Target, an Abi family protein from Acinetobacter (possibly a single domain of it): MSIHNVAWAEGILAKYGYYPLSAYWYPYRIRSGNNVLDRFKPGTSFEKIVQLYEFDTELQLQIFGAIEIIETFLRTKLTYYLGHQYGAFGIYNAQNFYPKFNHRKFLETCNKEVGRSKDTFIQHFQQNYDGFPQIPIWMLTEVLSFGSLSFLYSGLINNKQTIKKIRKQSHSIFLCIMKN

Starting binder, a nanobody (VHH) of 126 residues: QVQLQESGGGLVQAGGSLTLSCAVSGLDKSEYLVGWFRQAPGKEREFVAAIILSVGKTYYTDSVKGRFTISRDNAKNTVFLQMNSLKPEDTAVYYCAALSFLLFNPDNAVENADYWGQGTQVTVSS

A model of the two together, with the target as the first chain:
Amino acid sequence: MSIHNVAWAEGILAKYGYYPLSAYWYPYRIRSGNNVLDRFKPGTSFEKIVQLYEFDTELQLQIFGAIEIIETFLRTKLTYYLGHQYGAFGIYNAQNFYPKFNHRKFLETCNKEVGRSKDTFIQHFQQNYDGFPQIPIWMLTEVLSFGSLSFLYSGLINNKQTIKKIRKQSHSIFLCIMKN
Amino acid sequence: QVQLQESGGGLVQAGGSLTLSCAVSGLDKSEYLVGWFRQAPGKEREFVAAIILSVGKTYYTDSVKGRFTISRDNAKNTVFLQMNSLKPEDTAVYYCAALSFLLFNPDNAVENADYWGQGTQVTVSS
Repeated sequence: MSIHNVAWAEGILAKYGYYPLSAYWYPYRIRSGNNVLDRFKPGTSFEKIVQLYEFDTELQLQIFGAIEIIETFLRTKLTYYLGHQYGAFGIYNAQNFYPKFNHRKFLETCNKEVGRSKDTFIQHFQQNYDGFPQIPIWMLTEVLSFGSLSFLYSGLINNKQTIKKIRKQSHSIFLCIMKN
Repeated sequence: QVQLQESGGGLVQAGGSLTLSCAVSGLDKSEYLVGWFRQAPGKEREFVAAIILSVGKTYYTDSVKGRFTISRDNAKNTVFLQMNSLKPEDTAVYYCAALSFLLFNPDNAVENADYWGQGTQVTVSS
């Protein structure tokens, strides 16, 4: 493997570490039968390996940023529309959802996520609220995973332009972020 | 596996008291409440009392408020039902059950229970 600037390469290893970078040069090692040799394919350069590592790292950061933006958008929009349309506890009524939506499975998943969150604000609410053990939509959506938010979104009754607009906006934001 | 085992049933005179116990194993306390239900001869199983295991919040059917107290000891994995001022109408088989707490409603708790004990007989003589 060629290295054109040793001082620069030492700085790169100090910055990123040997093990993370080694995962990116492993495919360029020469193979003989079942063995991977300590020699590299012709034309392998350390500079190209570093470029691949940095590209992949930057791509991962952009993907995570995009996912977080979409998640925040879903959380805010679902909380607003469901709370306004059906009230703080309307999410627990299966009649507010598309008839083929597996509402019981959705609530079972929510229950596991609320329990695992160990959120002290939710625990305090449950301890002090005189009603049934259900929590309001704005507490629930704060602890739901992205997968559960997406599942909830899929259950919305598709009979209003606002509901269609939310679905289109969520899809368009995702495509915009995932531009290559 | 989740297991629920009731104990403490028996014969008691009207106005008397009795304590039921439910030994709970294999249950995630962060997800479940435990409830007591009863079935009188010729009647459907009905909700009596429940407790959220993680936070200790309690619920009661109206006919037992002020007479029955549900409690838990999470260190011993046990839920208790203290029954005071017992009436002949309280005669039933008493069941311990576990439910996901977001699915709990007194009106349909029987349909939503995931796990049931085998039951313990309580008989209140006049």

The site comprised helical target residues, among them Y92, R104, L107, C110, N111, V114, G115, Q123 and Q127, and a loop running from Y129 to I135. The binder's CDR3 lay across both parts, CDR2 met Q123, Q127 and the loop, and CDR1 reached N111, K112 and G115. Numbering is sequential along each chain and follows no antibody scheme.

Every structure and every verdict on binding below came from computational prediction, not from measurement. Each design made its changes to the incumbent, the best binder so far, and was compared with it.

## Design 1: Y59G and L103Y

Together, Y59G and L103Y were predicted to diminish binding greatly. In the starting binder, Y59 of CDR2 had rested on the target's F132 and P133, and L103 of CDR3 on its L107. Glycine removed a ring from a hydrophobic patch, while tyrosine added bulk and a hydroxyl to an aliphatic contact. The variant could not be placed reliably, and either change might have been responsible.

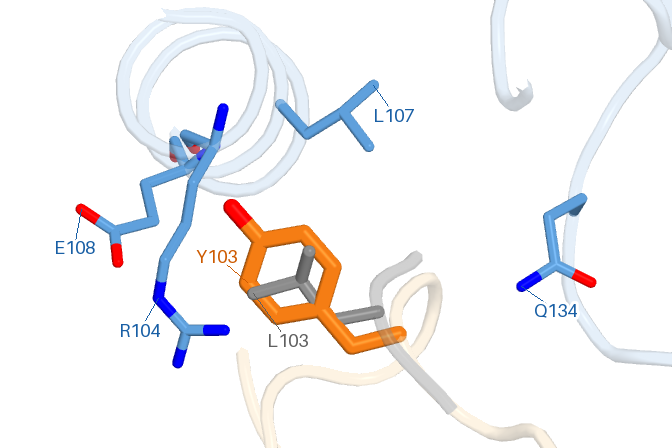
L103Y laid onto the earlier pose near target R104, L107, E108 and Q134, with the old side chain gray, the new one orange and target residues blue. Only one of the repeated predictions is pictured each time, with dashes for its possible hydrogen bonds; the discussion ignores those that don't recur across predictions.

## Design 2: L102H and N105K

The CDR3 pair L102H and N105K brought a large predicted loss of binding. The binder's L102 had nestled against target Y92, C110 and N111, its backbone hydrogen bonded to N111 and Q134, whereas N105 only grazed target F132. No trustworthy pose emerged. A polar histidine in leucine's place seemed the likelier cause, although the new lysine could not be excluded.

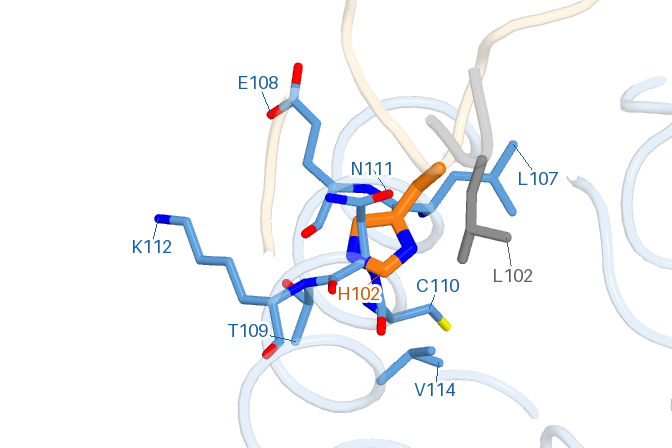
L102H superimposed on the earlier pose, beside target L107, C110, N111 and V114.

## Design 3: S100L and L102S

Predicted binding fell steeply with S100L and L102S. The binder's S100 had touched target N111, and the variant enlarged this residue while shrinking the leucine two places along. Serine would probably leave the surface around target Y92 and C110 poorly filled, but with both changes present and no dependable pose, this remained an inference.

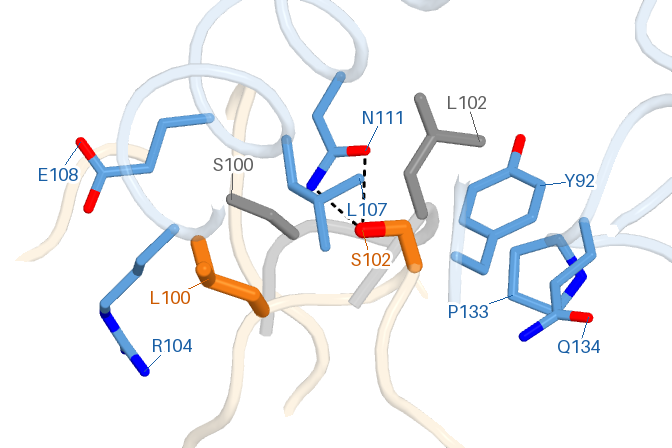
S100L and L102S among target Y92, L107, N111, P133 and Q134.

## Design 4: K57I and L103R

Combining K57I with L103R was predicted to diminish binding sharply. In CDR2, K57 had lain along target Q127, hydrogen bonded to the backbone of Y129 and formed a salt bridge with D130. Isoleucine could supply neither polar interaction, and arginine brought charge to the position that had faced target L107. The complex was too uncertain to separate these effects.

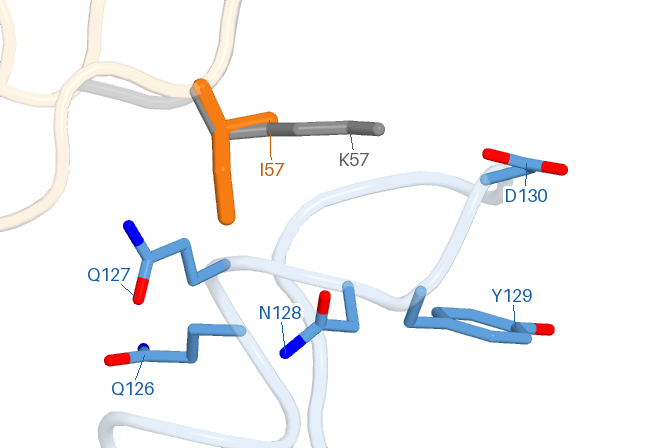
K57I overlaid on the earlier pose, next to target Q127, Y129 and D130.

## Design 5: S30Y and L102I

With S30Y and L102I, the binder was expected to bind far more weakly. Its S30, in CDR1, had sat against target G115, where a tyrosine ring might be crowded. Isoleucine retained the size and hydrophobicity of L102 but branches closer to the backbone, which could disturb a close fit. Neither explanation could be checked, since no convincing pose was found.

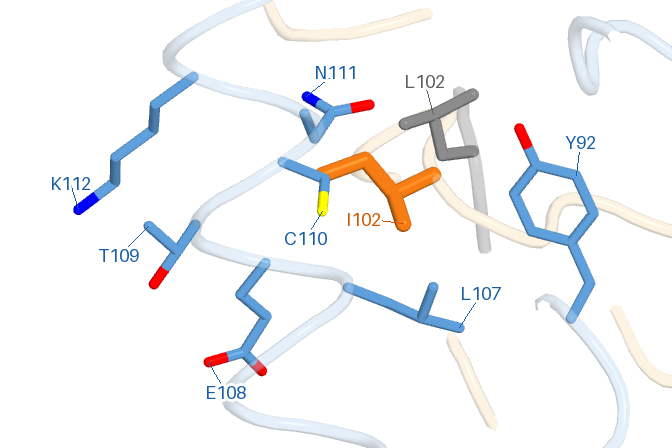
L102I placed on the earlier pose, near target Y92, L107, C110 and N111.

## Design 6: L103G and D114R

L103G with D114R likewise was predicted to diminish binding severely. Glycine removed the side chain that had covered target L107. The binder's D114 had formed a salt bridge with target R104, so arginine presumably turned attraction into repulsion. Both were plausible causes, and the variant had no reliable placement. With this pair also rejected, the starting binder remained the incumbent.

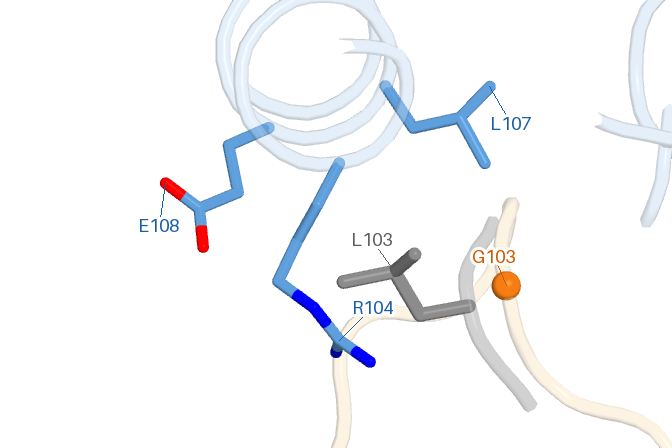
L103G with target R104, L107 and E108.

## Design 7: E31L

On its own, E31L was predicted to diminish binding. The new CDR1 leucine preserved the backbone hydrogen bond to target N111 and the packing against K112, and also reached G115. Elsewhere, the binder's S30 lost contact with target G115 and its F101 gained contact with target Q126. These shifts did not clearly explain the decline, although glutamate may suit the neighbourhood of the positive K112 even without a salt bridge. The glutamate was retained.

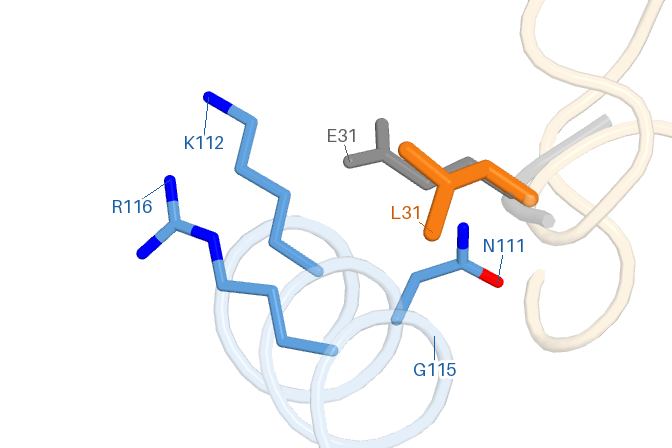
E31L beside target N111, K112, G115 and R116.

## Design 8: F104M

Binding was also predicted to weaken with F104M. The binder's F104 had packed against target P133 and made a backbone hydrogen bond to Q134. Methionine touched both F132 and P133, but the hydrogen bond disappeared. A flat, rigid ring may suit the proline surface better than a flexible chain does, and phenylalanine stayed.

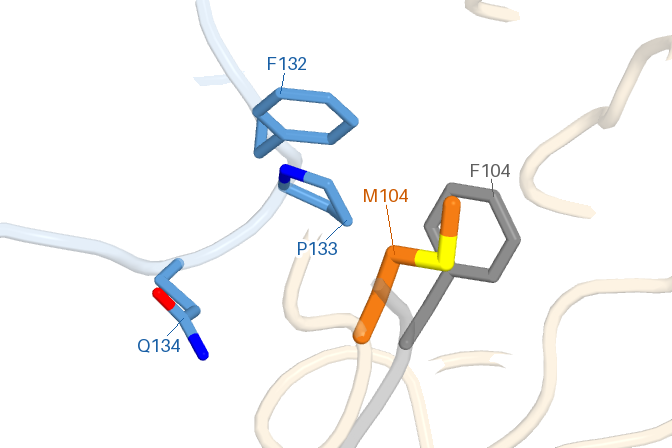
F104M against target F132, P133 and Q134.

## Design 9: S54R

S54R was predicted to boost binding. Serine at this CDR2 position had made no lasting contact, whereas arginine packed against target Q123 and hydrogen bonded to the backbone of G115. Its length and hydrogen bond donors probably let it use a polar surface beyond the reach of serine. This design became the incumbent, and R54 was carried forward.

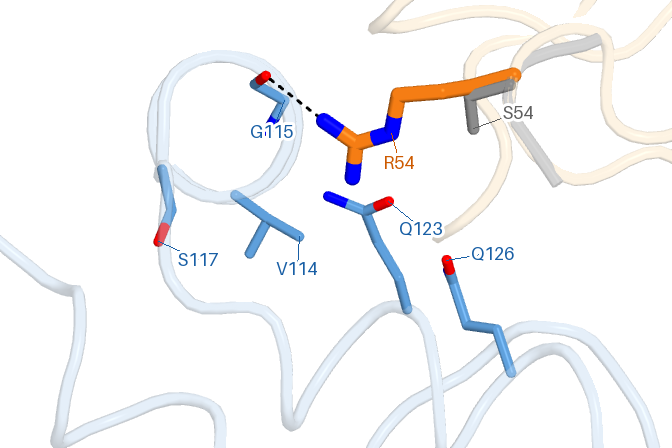
S54R with target V114, G115, S117, Q123 and Q126.

## Design 10: S30A

S30A left predicted binding essentially unchanged. Alanine rested against target G115 just as the binder's serine had, suggesting that the hydroxyl contributed little. The change was not adopted.

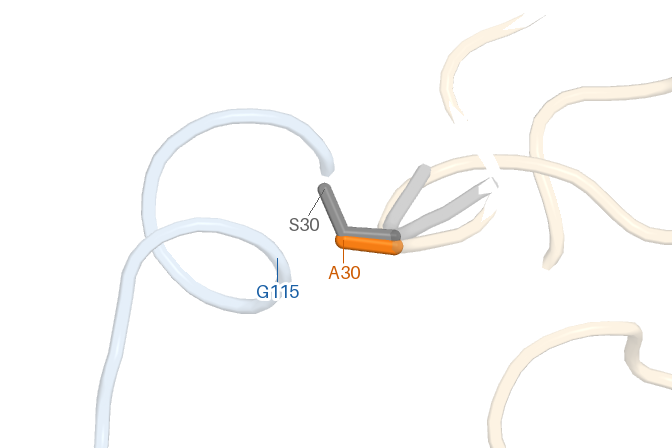
S30A next to target G115.

## Design 11: L103R

Made alone, L103R was predicted to diminish binding drastically. The binder's leucine had packed against target L107, and without it no credible pose was obtained. A long, charged side chain probably suited that hydrophobic contact poorly, particularly with target R104 nearby. This change could therefore have accounted for the result of design 4, leaving the cost of K57I unknown.

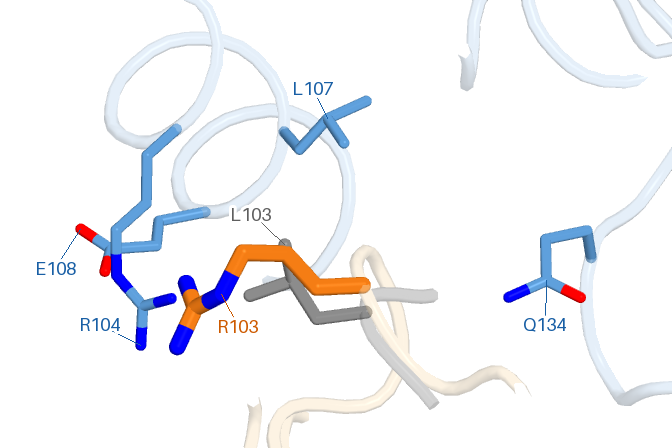
L103R laid onto the earlier pose, near target R104, L107, E108 and Q134.

## Design 12: F101M and L102I

A large drop in predicted binding followed F101M and L102I. Methionine kept the backbone hydrogen bond to target N111 and the contact with P133, but no longer packed against V114. Isoleucine still met target Y92, C110 and N111, yet lost the backbone hydrogen bond to Q134.

The losses spread to other binder residues: R54 gave up its hydrogen bond to target G115, S100 its contact with N111, and F104 its backbone hydrogen bond to Q134. Together, two conservative changes appeared to have unsettled the seating of CDR3, though their shares could not be separated.

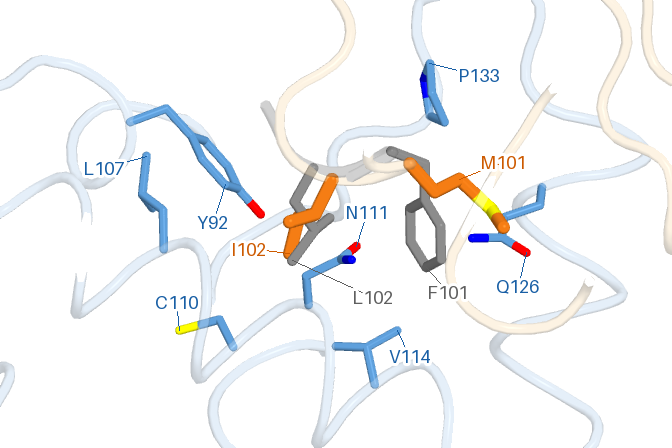
F101M and L102I amid target Y92, C110, N111, V114 and P133.

## Design 13: I52V

I52V made no appreciable difference to predicted binding. The shorter CDR2 side chain only brushed target P133, while the binder's V55 gained contact with target Q126. Either the shifts offset each other or the original packing mattered little. The S54R design remained the incumbent.

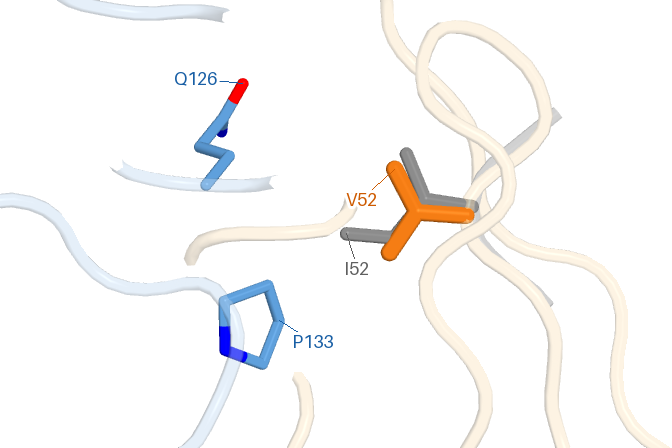
I52V near target Q126 and P133.

## Design 14: L102S and L103Y

Replacing both CDR3 leucines, through L102S and L103Y, was predicted to diminish binding markedly. Serine withdrew hydrophobic bulk from target Y92 and C110, and tyrosine put a larger ring where leucine had met L107. The pose was again unresolved. Each change had appeared in an earlier unfavorable pair, but neither was isolated.

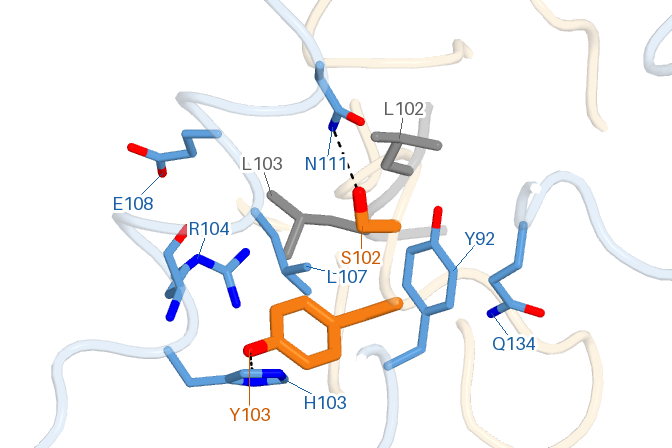
L102S and L103Y with target Y92, R104, L107, N111 and Q134.

## Design 15: L102W

The single change L102W sufficed for a large predicted loss of binding, and left no dependable pose. Tryptophan was probably too large for the space that the binder's leucine had occupied beside target Y92, C110 and N111. Taken with the pairs containing histidine, serine or isoleucine, this suggested that the position required leucine's particular shape as well as its hydrophobicity.

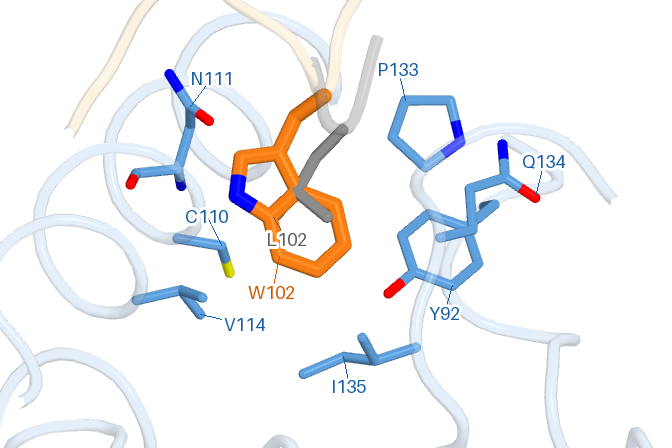
L102W among target Y92, C110, N111, V114, P133 and Q134.

## Design 16: I52L and S100Y

The pair I52L and S100Y was predicted to boost binding. Where the binder's S100 had touched only target N111, tyrosine spread across E108, N111 and K112, whose long side chains can offer a ring their aliphatic portions. At position 52, leucine met target Q126 instead of P133, and the binder's L33 took up contact with that proline. The hydrogen bond from R54 moved from the backbone of target G115 to that of V114.

Broader coverage of the helix was a plausible source of the gain, but neither change was tested alone. Both were kept.

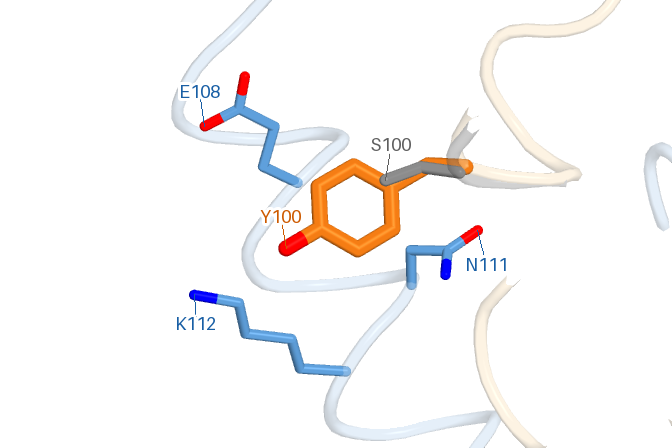
S100Y against target E108, N111 and K112.

## The resulting binder

The best design overall carried I52L, S54R and S100Y: QVQLQESGGGLVQAGGSLTLSCAVSGLDKSEYLVGWFRQAPGKEREFVAAILLRVGKTYYTDSVKGRFTISRDNAKNTVFLQMNSLKPEDTAVYYCAALYFLLFNPDNAVENADYWGQGTQVTVSS

Its interface was modelled with confidence, and it was predicted to bind far better than the starting binder.

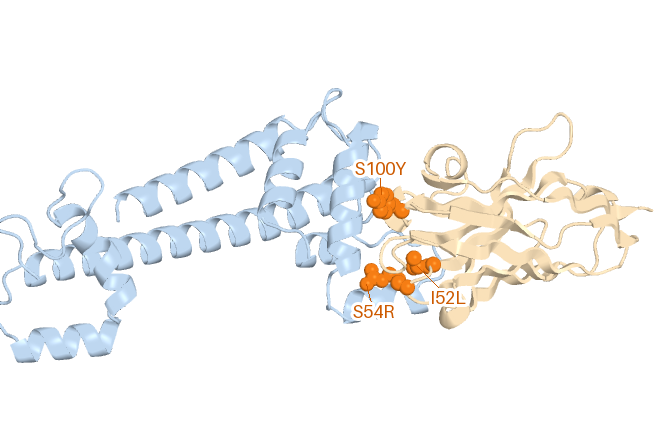
The whole final complex, with the target pale blue, the binder pale orange and side chains that differ from the start as orange spheres.

The predictions favored a hydrophobic CDR3 core of closely specified shape: L102 against target Y92, C110 and N111, and L103 against L107, flanked by the rings of F101 and F104 on P133. Backbone hydrogen bonds from binder positions 31, 101 and 102 converged on target N111. The final F104 lacked its hydrogen bond to Q134, so the advantage over methionine may have lain in the ring itself.

Around this core, the predictions favored longer side chains that reached additional surface: arginine at binder position 54 and, as a pair, tyrosine at 100 with leucine at 52. Glutamate was preferred to leucine at 31, while alanine at 30 and valine at 52 were tolerated. The binder's Y59 on target F132 and P133, and its salt bridges from K57 to D130 and D114 to R104, persisted, although their individual worth was never isolated. The changes most clearly to avoid were added bulk at 102 and positive charge at 103, and every design that replaced either leucine was predicted to bind far more weakly.